A helical minibinder against an anti-sigma factor antagonist

The target, an anti-sigma factor antagonist from an Ignavibacteria bacterium: MTENEQITERLVDETLIVALSGQFTGGEESEAFQTVLQRALVNGSKTVVVDLERVAYINSSFIGGLLAAHTSISRKGGAIVLCNVPEALQQILHVTRLDNVFDSYSSVDEALDAHNNDQ

The starting binder, of 81 residues: SSLRETRRMLRQAKRGIKKFRANPEAFNIKQNLDLLGIMLQLVPVEKGVSPADKAMLIEAIQEVVPNLIKKIEEEDERLNQ

Structure prediction before any mutation:
């Protein structure tokens, strides 16, 4: 692993938490993220929480990849949800009405509560 | 200052939108994703993208997203047979 490791994964019950940090601008780091999502799909993870708290930049083209992964995981009864969405990305999701597709939460704990307790 | 690049990308998006609207069924998953990515990249750009162009991009995004979802669902069904 190098200093440029920008993706961490941890499993809480059946929920995979994928924390992103730094910049995601279409290089090897973006390919690595897509690999994580594909692995979650193959493994049948019920919920994938993408934590954006430490993201400095995310390329808008990532939204297409997230949508594709979300669609496939949803057909298997799972979900991709977002946490700590940066203001710039929130704005793009809002004006494009993609905020109706992605559930988002203000923290990882809220996302876990929503999918573990329904309260 | 990459106004020239922005104008080139906007022309590319406009051509893609026209092609998409002429035959959405012909767009496969990759083609839908490529067009969506270009449009999403242009939405926040202030220089070189007029308000009318932004409205056009937003409307097209709302057309491409359901088509992409449909194509992914169709491919998933093929694999399950």

The site is largely helical. One stretch of the target runs from S60 past G64, L67, A68 and T71 to R75, and a neighbouring patch presents I92, V95, T96 and L98. The binder meets them mainly with its second and third helices. All structures and binding effects here are computed, not measured. Each round changes the best design so far, called the reference, and is compared with it.

The first round makes L36K in the binder's second helix, where leucine only grazes target G64 and L67. The mutant is predicted to be affinity-reducing and is set aside. No reliable pose emerges, perhaps because a charge is costly beside this nonpolar surface.

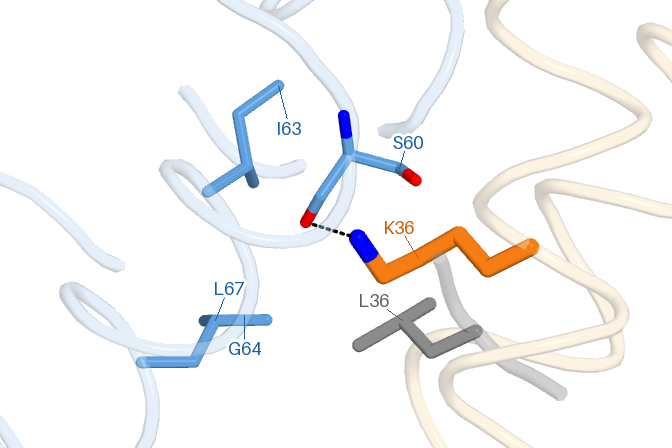
L36K near target S60, I63, G64 and L67, with the old side chain gray, the new one orange and target residues blue. Each close-up shows one of several predicted models, with close polar atoms joined by dashes; the description keeps to bonds found in a majority of the models.

Next, I72D replaces a third-helix isoleucine resting on target A68 and T71. With this change, predicted association deteriorates. The binder has no dependable placement, and a likely cause is that aspartate gives up water without finding a charged partner.

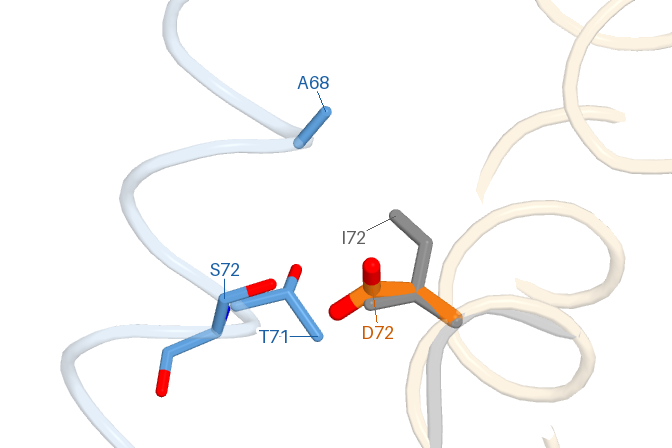
I72D, laid onto the earlier pose, near target A68, T71 and S72.

L40V shortens a second-helix side chain lying against target S60 and I63. Under this variant, interaction is predicted to be strongly favoured, and it becomes the reference. The pose shifts, placing valine on target I92. Binder L33 now packs on target S60 and forms a backbone hydrogen bond with it, while binder V65 trades target L67 for T96. Binder I72 and E73 lose their packing on target T71 and R75, respectively. The gain probably reflects the whole reseating more than valine's own contact.

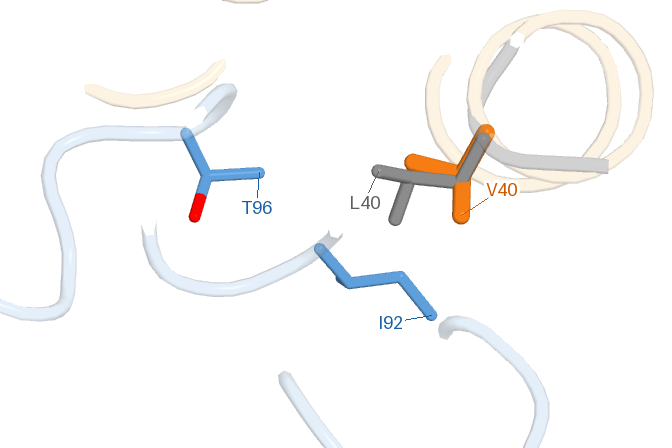
L40V near target I92 and T96, with the old binder laid onto the new pose.

I58T alters a third-helix residue that leans on target V95. The prediction classes it as affinity-enhancing, and it is carried forward. Threonine keeps the same contact, so the contacts leave the gain unexplained, though a smaller branched side chain may fit more easily.

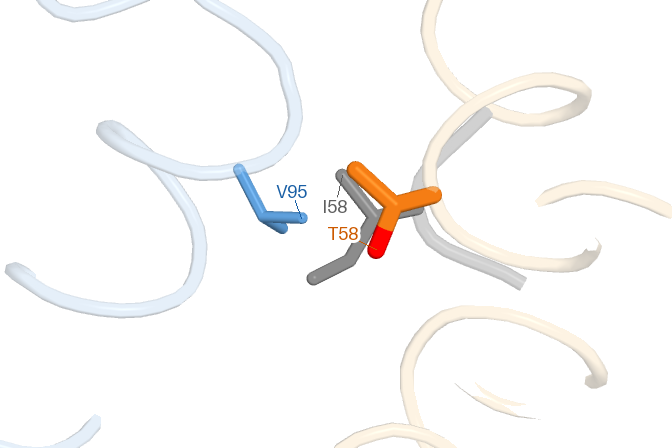
I58T beside target V95.

L33E changes the second-helix leucine that covers target S60 and G64 and hydrogen-bonds to S60 through its backbone. Modelled association deteriorates sharply. No convincing pose remains. Glycine leaves a shallow surface that leucine can cover, and a carboxylate is probably a poor substitute there.

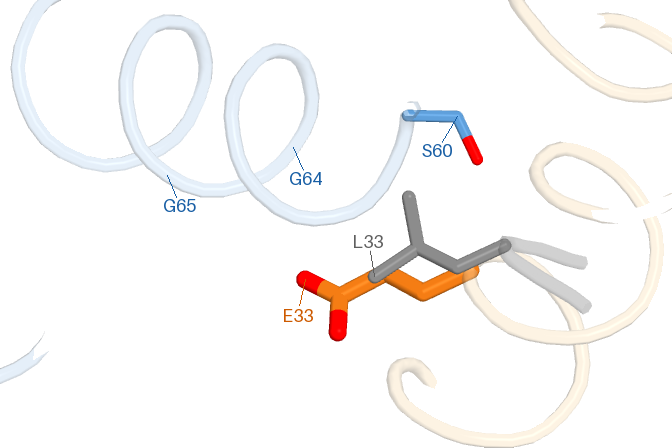
L33E near target S60, G64 and G65.

D76E lengthens a third-helix aspartate that touches target T71 and forms a salt bridge with target R75. Interaction is expected to be strongly disfavoured. Glutamate keeps the T71 contact but exchanges the bridge for a hydrogen bond to target S72, and binder T58 loses its hold on target V95. Since the charge is unchanged, reach appears to matter.

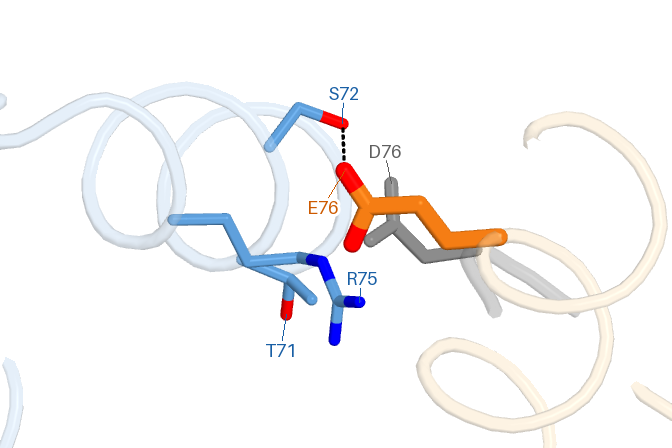
D76E near target T71, S72 and R75.

I69Q puts an amide in place of a third-helix isoleucine packed on target L67. The mutant is computed to be affinity-reducing. Glutamine still meets L67, but binder L33 loses contact with target G64. A polar group is probably a poorer neighbour for the target's leucine.

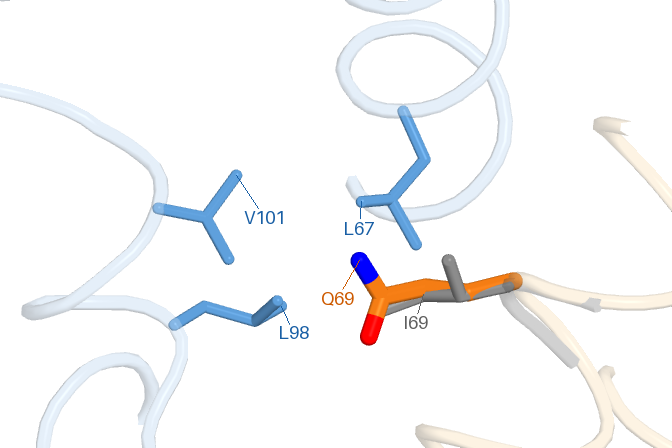
I69Q near target L67, L98 and V101.

E73G/D76E combines changes at a glutamate that only brushes target T71 and at the aspartate paired with target R75. Predicted association declines steeply. Glycine remains marginal, while E76 again bonds to target S72 in place of R75. D76E alone is enough for a large loss, so glycine's share is unknown.

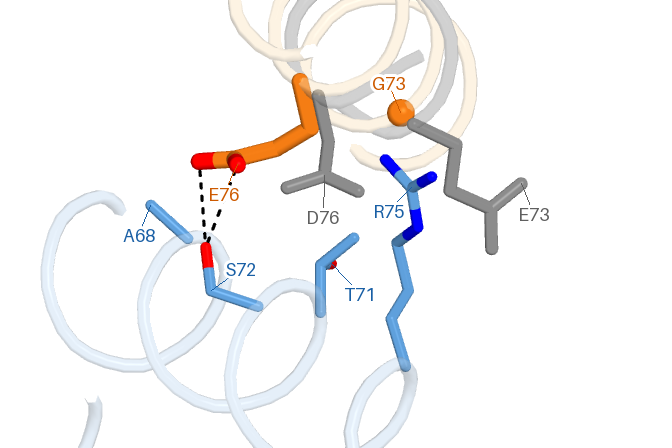
E73G/D76E near target A68, T71, S72 and R75.

V65Q/L68F alters the middle of the third helix, where valine sits on target T96 and L98 and leucine on target L67. Under this variant, modelled interaction is heavily disfavoured. The pose becomes uncertain. Buried polarity, a crowding ring or both could be responsible, and the round cannot separate them.

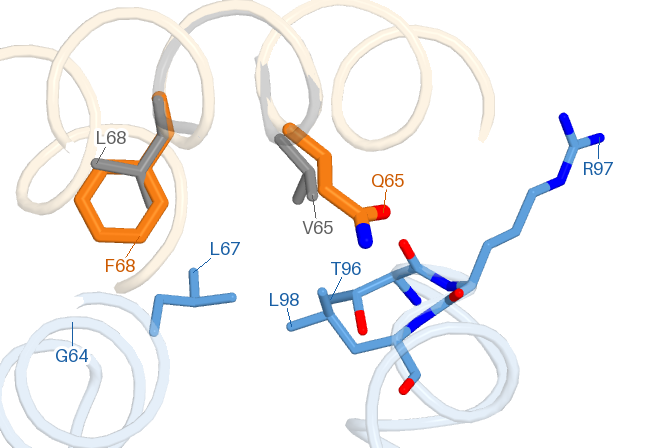
V65Q/L68F, laid onto the earlier pose, near target G64, L67, T96, R97 and L98.

D76M gives an uncharged side chain to the position that contacts target T71 and pairs with R75. It is classed by prediction as strongly affinity-reducing. No trustworthy pose is found. Methionine cannot form a salt bridge, which, together with the glutamate result, suggests a need for both charge and short length.

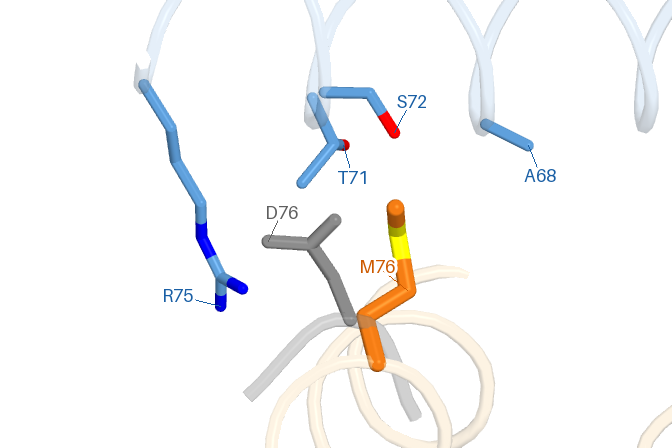
D76M near target A68, T71, S72 and R75.

Q62Y replaces a third-helix glutamine that hydrogen-bonds to the backbone of target V95 and to target R97, against which it also packs. With this change, computed association weakens greatly. Tyrosine still lies on R97, but the hydrogen bonds disappear, as does the packing of binder T58 on V95. A rigid ring apparently cannot reproduce the amide's bonding geometry.

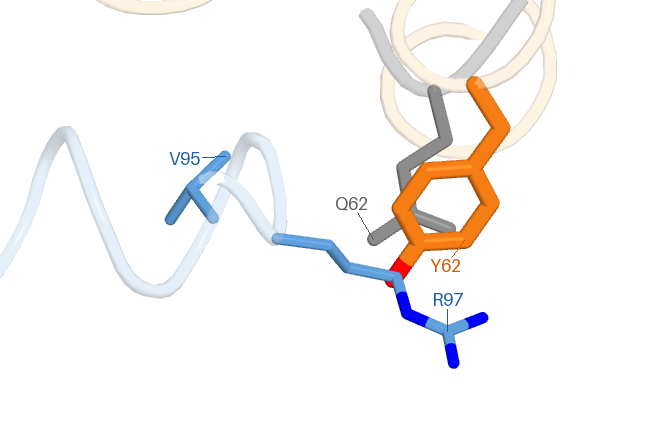
Q62Y near target V95 and R97.

L68Y/D76E changes the leucine on target L67 along with the aspartate bridging to target R75. Interaction is predicted to be much less favoured, and the model finds no secure placement. D76E alone retains a pose, so tyrosine may add a steric problem, although it is never tried by itself.

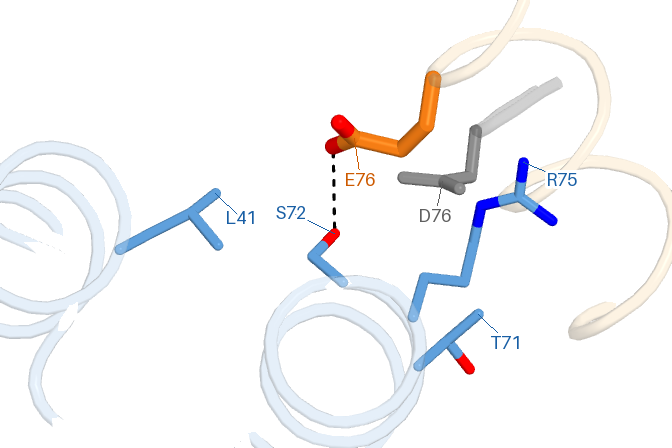
The D76E change of L68Y/D76E, near target L41, T71, S72 and R75.

G37E/V40L changes the second helix, where glycine barely reaches target S60 and valine now only skims target I92 and T96. The mutant is predicted to be affinity-enhancing and becomes the reference. E37 packs on target N59 and hydrogen-bonds to the backbone of S60, while the restored leucine packs on I92. Binder L33 gains target S61 but loses G64, and binder L36 settles on target S60. The added reach of both side chains may help, but neither can be credited alone. Leucine at position 40 is evidently acceptable in this setting.

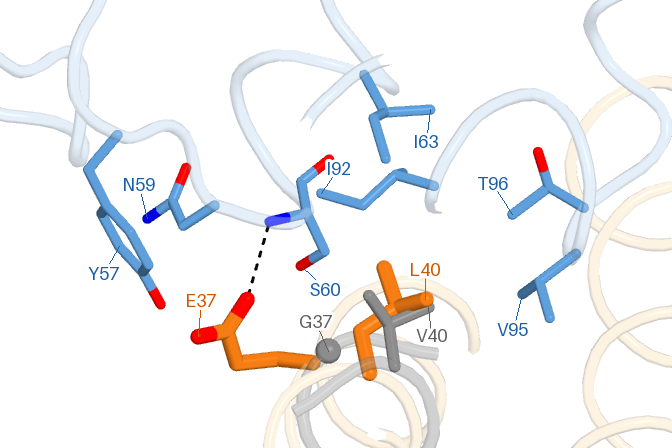
G37E/V40L near target Y57, N59, S60, I63, I92, V95 and T96.

I69E/E77H alters the isoleucine on target L67 and a third-helix glutamate that scarcely meets target R75. Modelled association deteriorates severely. The pose shifts: E69 turns to target T71, and H77 stays marginal. Binder L33 leaves target S60 and S61 for G64, while binder E37 gains packing and a backbone hydrogen bond at S60. Charge beside L67 is a plausible cause, consistent with I69Q, but the histidine's part is not isolated.

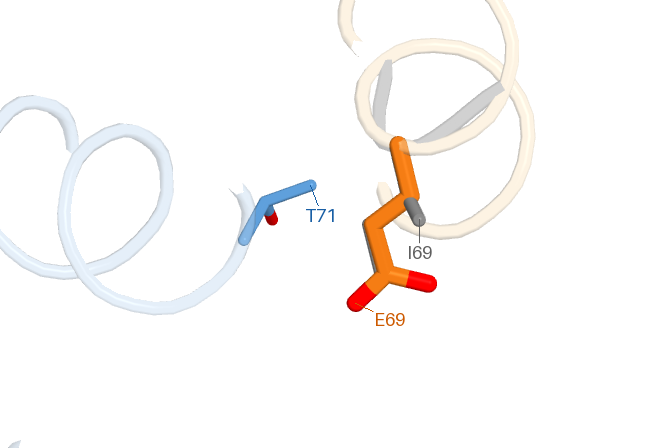
The I69E change of I69E/E77H near target T71, with the old binder laid onto the new pose.

E77R reverses the charge of that same glutamate on the fringe of target R75. Interaction is expected to be essentially unaffected, and the reference stands. Arginine makes no lasting target contact, which suggests that this position contributes little.

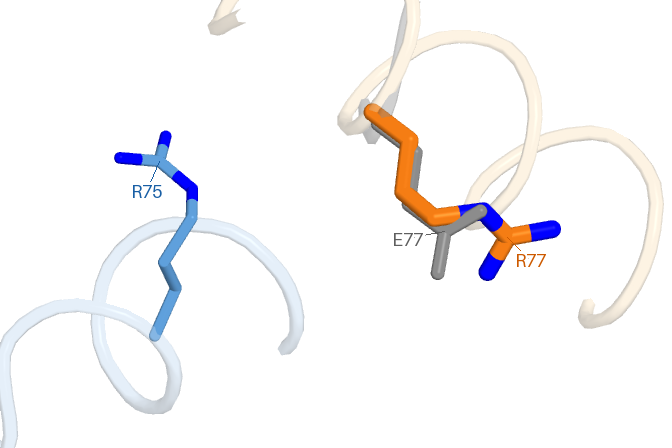
E77R near target R75.

E73K reverses the charge of the glutamate that brushes target T71. The prediction classes it as affinity-neutral, and it is not kept. Lysine is just as peripheral, and solvent probably accommodates either charge.

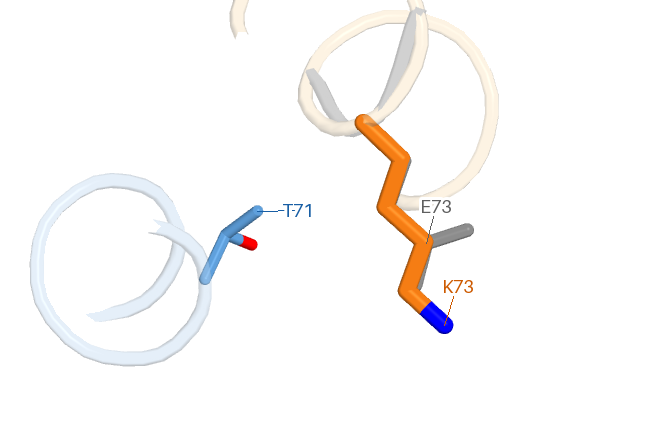
E73K near target T71.

I72V trims an isoleucine that now packs on target L67 and A68. With this change, predicted association seems to hold, and the reference stays. Valine preserves both contacts. Set beside I72D, this suggests that nonpolar character matters more here than exact size.

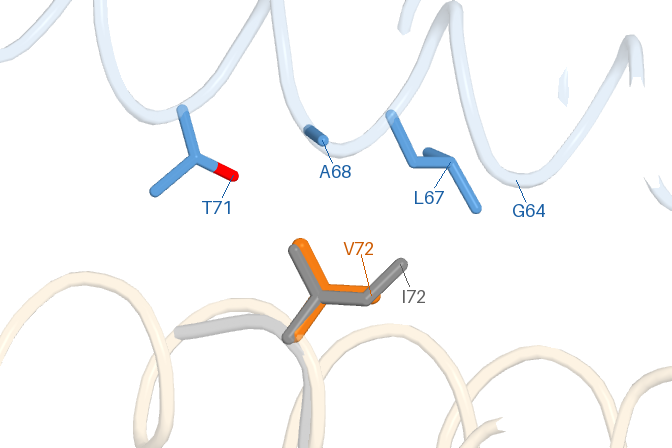
I72V near target G64, L67, A68 and T71.

T58V swaps a hydroxyl for a methyl on the binder residue resting on target V95. Computed interaction is about the same, so threonine is retained. Valine packs on V95 too, implying that the hydroxyl is dispensable and that the earlier gain over isoleucine may owe more to size.

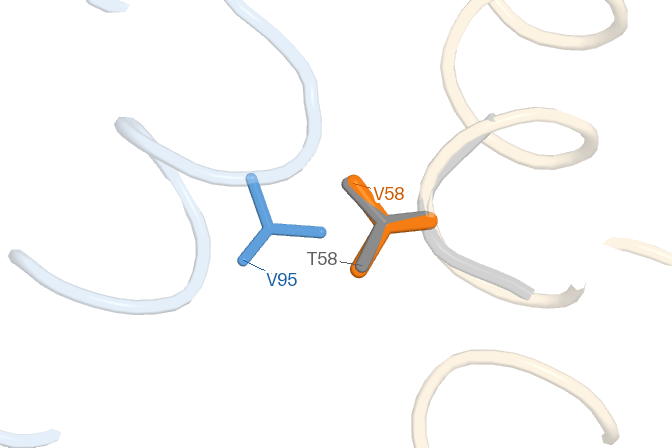
T58V beside target V95.

The best design overall is the reference reached with G37E/V40L. It has a confidently modelled interface and is predicted to bind far better than the starting binder. Because position 40 returns to leucine, it differs from the start only by G37E/I58T.

Its sequence: SSLRETRRMLRQAKRGIKKFRANPEAFNIKQNLDLLEIMLQLVPVEKGVSPADKAMLTEAIQEVVPNLIKKIEEEDERLNQ

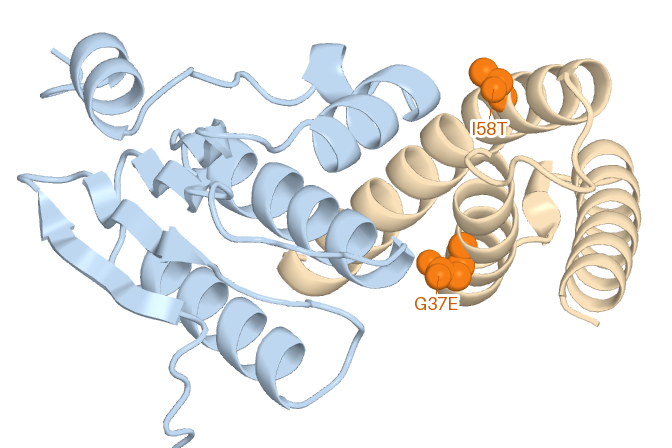
The final complex, with the target pale blue, the binder pale orange and side chains that differ from the start as orange spheres.

For this target, the predictions favour a nonpolar centre with well-placed polar groups around it. Binder L68, I69 and I72 cover target L67, with valine also serving at 72, while binder I61 and V65 cover the patch of target V95, T96 and L98. Position 58 suits a small branched residue, threonine or valine, against target V95. On the second helix, the favoured arrangement has L33 and L36 at target S60, and E37 at target N59 and S60 together with L40 on target I92.

Among the polar contacts, the predictions favour glutamine at binder position 62, bonding to target V95 and R97, and aspartate at 76, pairing with target R75. They disfavour charge at binder positions 33, 36 and 72, polar residues at 69, tyrosine at 62, and longer replacements at 76, even one of the same charge. Glutamine at 65 and aromatic rings at 68 are also suspect, though seen only in combinations. Positions 73 and 77 lie at the margin and accept either charge with little predicted effect.